The binder covered a stretch of β-sheet on a LAGLIDADG homing endonuclease domain-containing protein from candidate-phyla bacteria. This surface had exposed aromatic side chains and was bordered by loops rich in lysine and arginine.

Target sequence: MSSADNQQERFNFANWIVGFVDGEGCFTVSFFSHPKSRLRLKWQVFPEFVITQGIKSQATLEKIKDFLGCGKIYLNKRRDNHHEHLVKFVVRDRNDLLTKILPFFEENQLRTAKINDFAIFAKIIKMMQKGNHLQEKGLAKIRLLVQKMNNRKFR

The starting design, an 80-residue minibinder: MKYYLELETKDGKKFAAFPLKENGYKIYAIPLEEEDPPYAAVDYEDEEISEEEFVELAKEAIKEEFGVDSFSKVELDVEE

Predicted structure:
């Protein structure tokens, strides 16, 4: 297989991942406030990128993980037997989000409404790298950004 | 039901765990002694989760993410 054929295969798989994430991927940011807790931090911000599939598709998620060079695969074992087991590919490590996930989707753009979710998600990750989530003003900006994401406040 | 779990190891490492429902049913767990901590998360299936299942899943998430599986103190707060 030639060098040009290897590059074409990587390009094809990158484009396939983009289409798959357009359909099945999720960029999320969650918040938690502990007004009565003993936490040293008042607010926590939890960004993550997730792909959820039925257990039969675990091999596909392993290929995505290998291609992106980051993330973990979790089996969501059901305690009752009437629901299909789920597998999730998850990236929540902030360095991996910044150095692996963001560059990939900046170079290989999503084509659905998720392009807006990704753009907001990317801005939030860059703000968190600067420590903005650890300050009241920066956290307030992040909250306003999250409200504009389609998977949260589309209406 | 709001749960807030505090866990402490023999050598004094402290964790908090709590549920959030905003992006699915998830339990989050964090180390308390860091300003900008990493976190663990685990999904649960149903809108309601028992105290026993919550504590079990929280401990599993902490073990998987942080490698800690032995706690000398476990304190669970429950709010309506």
């Amino acid at each position: 297989m030639s060098s040009a054929d290897n590059q074409q295969e990587r390009f094809n798989f990158a484009n396939w991942i983009v289409g798959f994430v357009d359909g099945e991927g999720c960029f999320t940011v969650s918040f938690f406030s502990h007004p009565k807790s003993r936490l040293r931090l008042k607010w926590q911000v939890f960004p993550e990128f997730v792909i959820t599939q039925g257990i039969k598709s675990q091999a596909t998620l392993e290929k995505i993980k290998d291609f992106l060079g980051c993330g973990k695969i979790y089996l969501n074992k059901r305690r009752d037997n009437h629901h299909e087991h789920l597998v999730k590919f998850v990236v929540r490590d902030r360095n991996d989000l910044l150095t692996k996930i963001l560059p990939f989707f900046e170079e290989n753009q999503l084509r659905t409404a998720k392009i807006n979710d990704f753009a907001i998600f990317a801005k939030i990750i860059k703000m968190m790298q600067k420590g903005n989530h650890l300050q009241e003003k920066g956290l307030a900006k992040i909250r306003l950004l999250v409200q504009k994401m389609n998977n949260r406040k589309f209406r | 039901m709001k749960y807030y779990l505090e866990l402490e190891t023999k050598d004094g490492k402290k964790f908090a765990a709590f549920p959030l429902k905003e992006n699915g049913y998830k339990i989050y767990a964090i180390p308390l002694e860091e300003e900008d901590p990493p976190y663990a998360a685990v999904d649960y299936e149903d809108e309601e989760i028992s105290e026993e299942e919550f504590v079990e899943l929280a401990k599993e998430a902490i073990k998987e993410e942080f490698g800690v599986d032995s706690f000398s103190k476990v304190e669970l707060d429950v709010e309506e």

All structures and changes in binding described here came from computation, and none was checked by experiment. Each mutant was made from the best design so far, called the reference, and compared with it. Target residues are labelled as such, and all others belong to the binder.

## Mutant 1: D43E+E65D

D43, on strand 4, formed a salt bridge with target K88, while E65, on the helix, paired with target K72 and R92. Exchanging these acids left predicted binding about the same, and the reference stayed. The salt bridges survived, and new hydrogen bonds to target N76 and Y74 brought no evident net benefit.

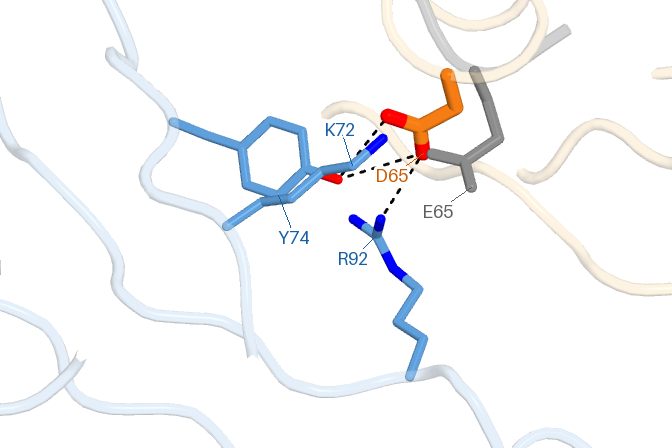
E65D is shown with target K72, Y74 and R92, with the old side chain gray, the new one orange and target residues blue. Throughout, dashed lines are the polar contacts of just the one model drawn; only those that persist from model to model count as bonds in the text.

## Mutant 2: F18Y+Y39Q

F18, on strand 2, lay against target F32, H34 and F46. Loop residue Y39 touched target F46 and R92 and hydrogen-bonded to the backbone of target P47. The calculation had no real preference, so neither mutation was kept. The binder shifted, with Y18 hydrogen-bonding to target H34 and Q39 to the backbone of target V45. New polar contacts may have offset reduced packing around target F46.

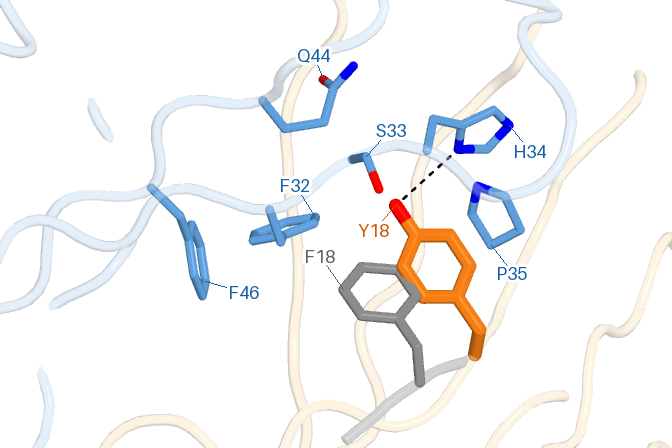
F18Y is shown near target F32, H34, P35 and F46.

## Mutant 3: E6T+Y39I

E6, on strand 1, had no steady partner, whereas Y39 rested on target F46 and R92. This mutant was predicted to bind worse. T6 only grazed the target, and I39 met target F32 and F46 as the binder moved. Isoleucine cannot make the side-chain hydrogen bonds of tyrosine or glutamine and offers no flat ring in exchange, which may have contributed.

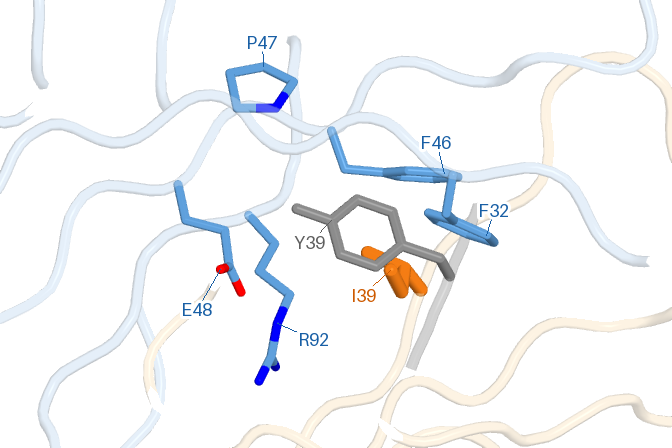
Y39I is shown among target F32, F46, P47, E48 and R92.

## Mutant 4: Y39W+E65D

The tyrosine on target F46 and R92 became a larger aromatic, and the acid facing target K72 and R92 was shortened. The pair outperformed the reference in silico, and both mutations were carried forward. W39 spread across target F46, P47, E48 and R92, while D65 kept its salt bridges and hydrogen-bonded to target Y74. A broad indole plausibly suited this patch of aromatic ring and arginine, although Y39W was never tried alone.

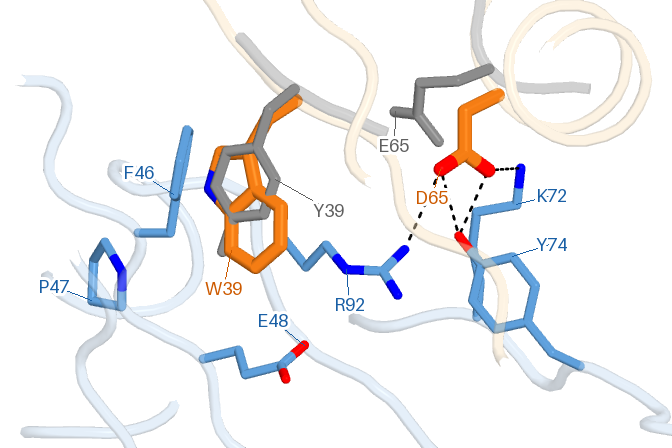
Y39W+E65D is shown with target F46, P47, E48, K72, Y74 and R92.

## Mutant 5: K26H+D43E

K26, on strand 3, paired with target E48 but also sat near target K88, the partner of D43. The calculation disfavored this combination. H26 lost the salt bridge, while E43 kept its own and reached target N76. Since D43E had been tolerated in another pairing, the shorter, mostly neutral histidine was a possible cause.

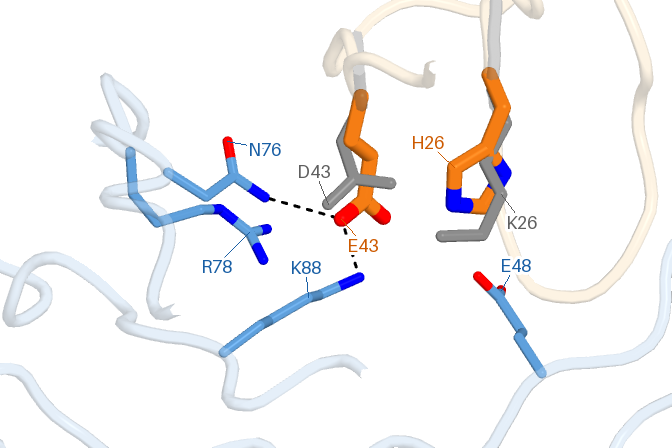
K26H+D43E is shown beside target E48, N76, R78 and K88.

## Mutant 6: Y44F+D77P

Loop residue Y44 had no lasting target contact, and D77, on strand 5, formed a salt bridge with target K36. Together these mutations were expected to hurt. Neither new residue engaged the target. Proline removed a charge pair and, lacking a backbone NH, may also have disturbed the strand.

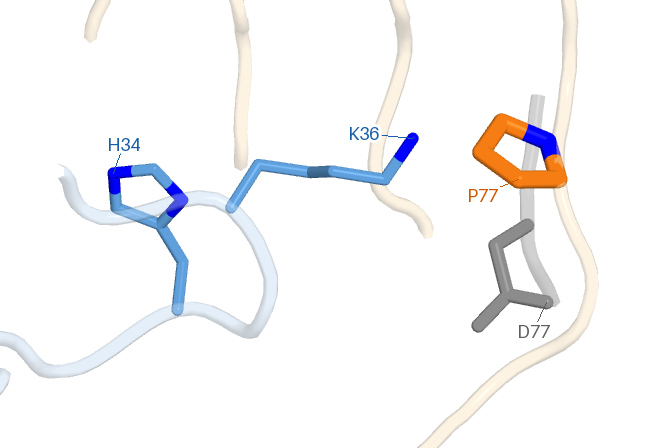
D77P is shown with target H34 and K36.

## Mutant 7: E22D+D65E

Loop residue E22 contacted target S30, R152 and the backbone of target F31, while D65 engaged target K72, Y74 and R92. Predicted binding hardly changed, and the reference stood. D22 hydrogen-bonded to target S30, and E65 held target K72 and Y74. Both sites seemed to tolerate either acid, despite the lost arginine salt bridges.

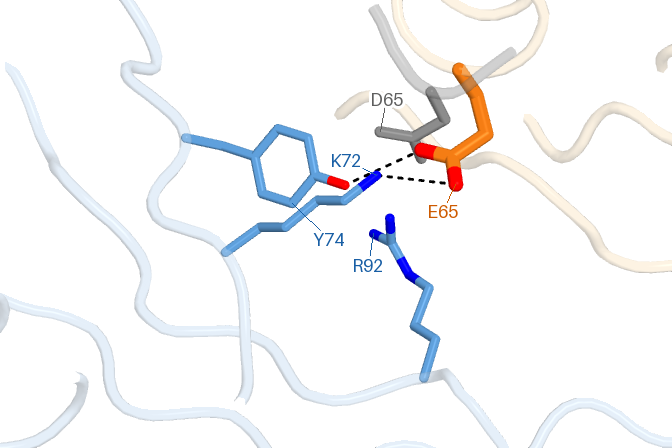
D65E is shown facing target K72, Y74 and R92.

## Mutant 8: N23L+I30W

N23, in a loop, touched target T28, and I30, on strand 3, sat against target L39 and F46. The mutant was expected to be a far weaker binder. It settled differently, with L23 on target S30 and F46 and W30 scarcely reaching target Q44. The bulkier pair probably did not fit the original arrangement.

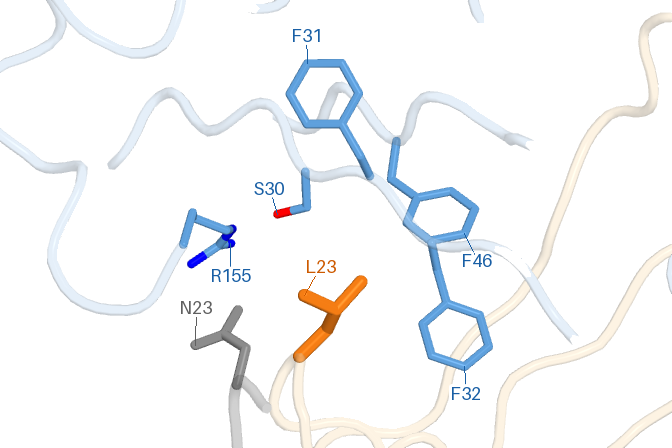
N23L is shown near target S30, F32 and F46, with the old binder laid onto the new pose.

## Mutant 9: A41D+D46V

The backbone of A41, on strand 4, hydrogen-bonded to target R92, and loop residue D46 paired with target R79. The calculation strongly disfavored the mutant. It could not be placed reliably on the target, so its contacts were unknown. Losing a salt bridge or forcing a charge into alanine's small space could each have been costly.

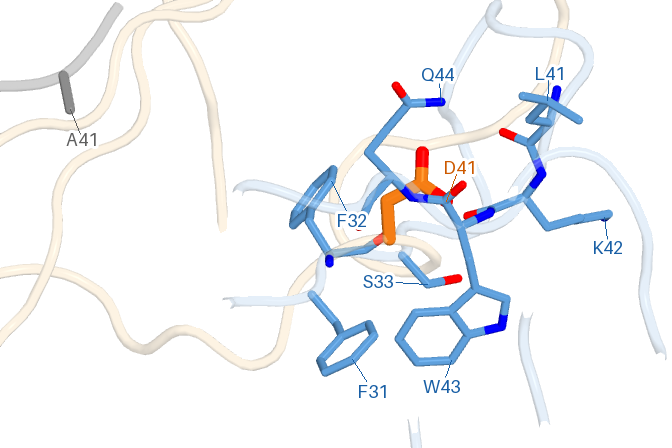
A41D is shown near target F31, F32, W43 and Q44, with the mutant laid onto the earlier design's pose.

## Mutant 10: E22D+L32N

E22 reached target S30, F31 and R152, and L32, in another loop, touched target L39. This mutant was predicted to bind better and became the reference. D22 hydrogen-bonded to target S30, N32 lay against target R38, and nearby E35 gained a hydrogen bond to the backbone of target R40. A polar residue at position 32 may have helped its loop settle against the target's basic loop, though its effect was not isolated.

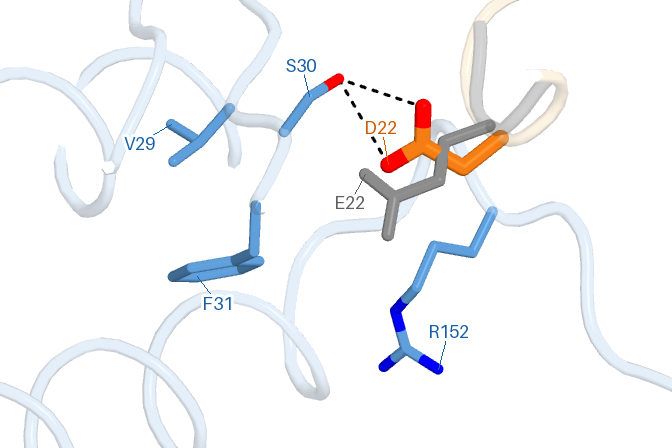
E22D is shown with target V29, S30, F31 and R152.

## Mutant 11: A40L+E53D

A40, on strand 4, only brushed target R92, while helix residue E53 formed a salt bridge with target R79. The pair underperformed in silico. L40 added no contact, D53 lost the salt bridge, and D65 lost both of its own. The shorter acid may have fallen short of the arginine, loosening the helix's hold.

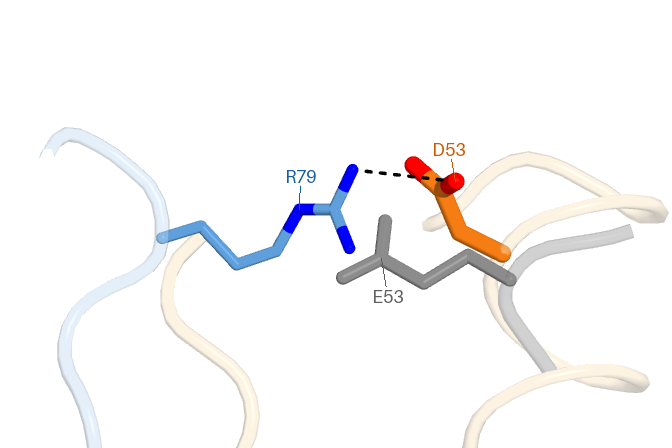
E53D is shown beside target R79.

## Mutant 12: E34P+D36P

E34 made only slight contact with target L39. In the same loop, D36 paired with target R94 and contacted target H133 and L134. The two prolines were expected to hurt greatly. No dependable binding arrangement emerged, possibly because they removed a well-connected acid while restricting the loop's backbone.

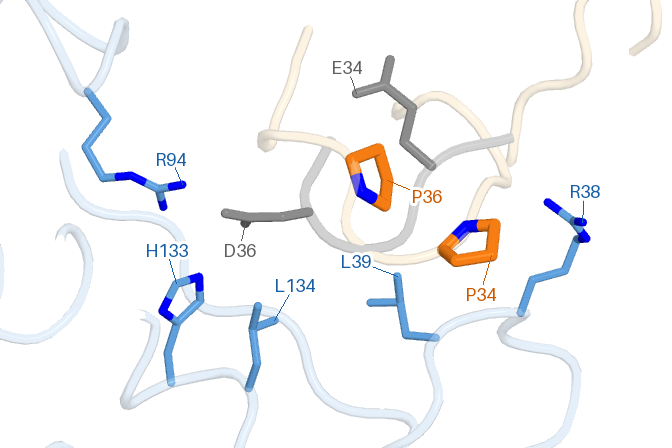
E34P+D36P is shown near target L39, R94, H133 and L134, with the mutant laid onto the earlier design's pose.

## Mutant 13: D65L+E79M

D65 engaged target K72, Y74 and R92, whereas E79, on strand 5, hardly reached target H34. The mutant was predicted to bind far worse. M79 found target P35, but L65 kept only a glancing contact with target K72. Both acids had been tolerated at position 65, suggesting that this basic patch called for a negative charge.

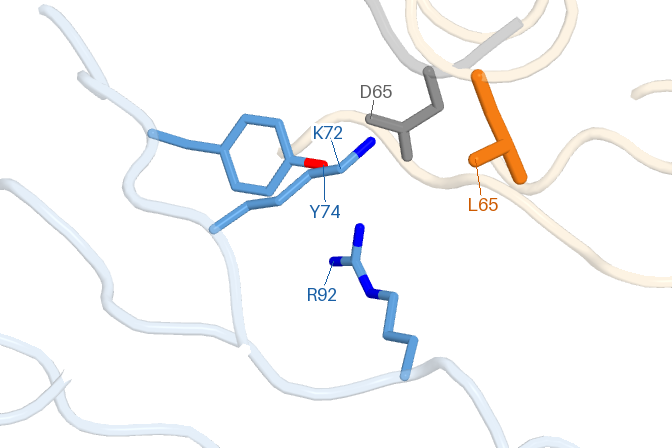
D65L is shown with target K72, Y74 and R92.

## Mutant 14: D43T+E45K

D43 contacted target N76 and K88. Loop residue E45 engaged target R78 and R79, though it lay near the like charge of target D80. This combination underperformed by a wide margin in silico. The binder shifted, T43 had no steady partner, and K45 merely skimmed target N76. Removing two acids and adding a lysine probably replaced attraction with repulsion.

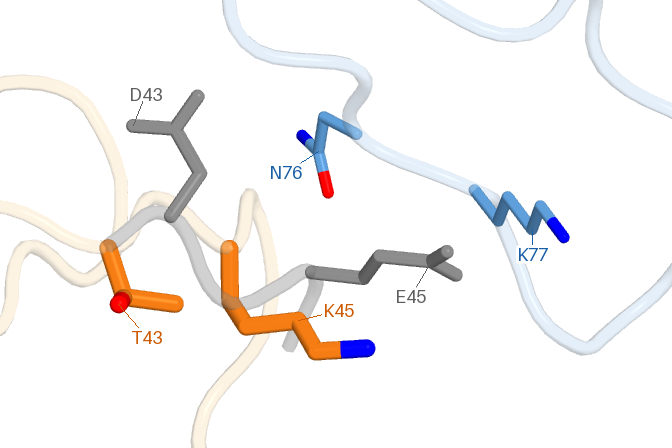
D43T+E45K is shown near target N76 and K77, with the old binder laid onto the new pose.

## Mutant 15: Y28N+D77Y

Y28, on strand 3, rested on target F46, and D77 paired with target K36. The result was expected to be a weaker binder. N28 nearly lost touch with target F46, and Y77 lay against target K36 without a salt bridge. Reduced aromatic packing and the missing charge could both have mattered.

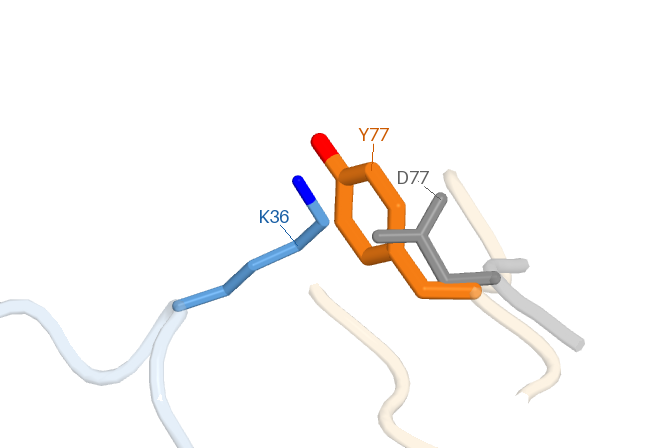
D77Y is shown next to target K36.

## Mutant 16: F18G+L20S

On strand 2, F18 lay against target F32 and F46, and L20 also touched target F32. The calculation favored trimming both, and this mutant became the reference. G18 and S20 made little contact, but strand 1 gained some: Y4 met target P35, the L5 backbone hydrogen-bonded to target H34, and E6 reached target K36. Removing bulk may have let that strand approach the target loop.

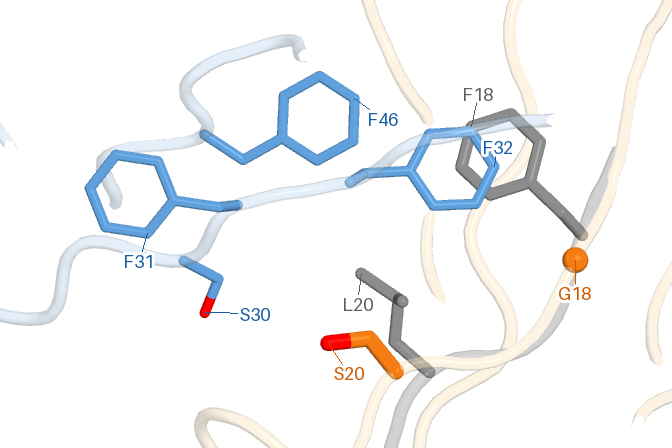
F18G+L20S is shown with target S30, F31, F32 and F46.

## Mutant 17: G18W+N23T

G18 was barely within reach of target F32 and H34, and N23 touched target T28. The mutant was predicted to bind much worse and was not kept. W18 lay on target F32 and F46, and T23 hydrogen-bonded to target S30, but the recently gained strand 1 contacts disappeared. The large ring may have propped the surfaces apart, although replacing N23 could also have contributed.

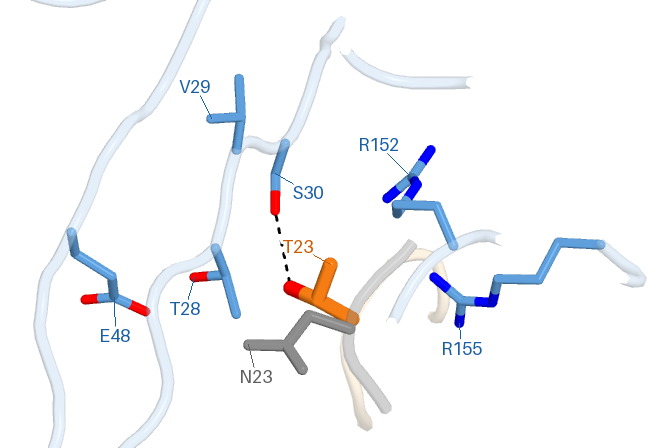
N23T is shown near target T28, V29, S30 and E48.

## The final design and what the predictions favor

Mutant 16 was the best overall, carrying F18G+L20S+E22D+L32N+Y39W+E65D. It was predicted to bind far better than the starting design, with a confidently modelled interface.

Final sequence: MKYYLELETKDGKKFAAGPSKDNGYKIYAIPNEEEDPPWAAVDYEDEEISEEEFVELAKEAIKEDFGVDSFSKVELDVEE

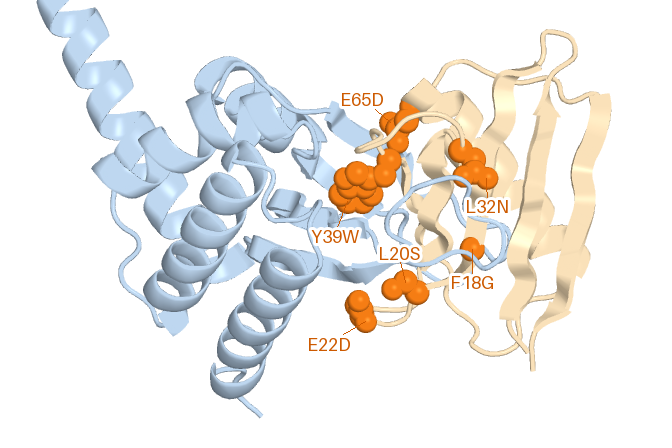
The final complex is shown with the target pale blue, the binder pale orange and the side chains that differ from the start as orange spheres.

The predictions favored aromatic packing on the target's sheet, surrounded by acids facing its basic residues. W39 covered target F46 and R92, while Y28 and I30 covered target F32 and F46. Around them, D36 paired with target R94, D43 with target K88, E45 with target R78, and D65 with target K72 and R92. Small residues at positions 18 and 20 were favored together, as was a polar N32 alongside D22, apparently allowing closer contact with the loop from target H34 to R40.

Because the mutations came in pairs, lessons about single positions remain inferences. The calculations argued against removing acids that formed salt bridges, placing prolines at contact sites, shrinking Y28, and putting tryptophan at position 18 or 30 while replacing N23.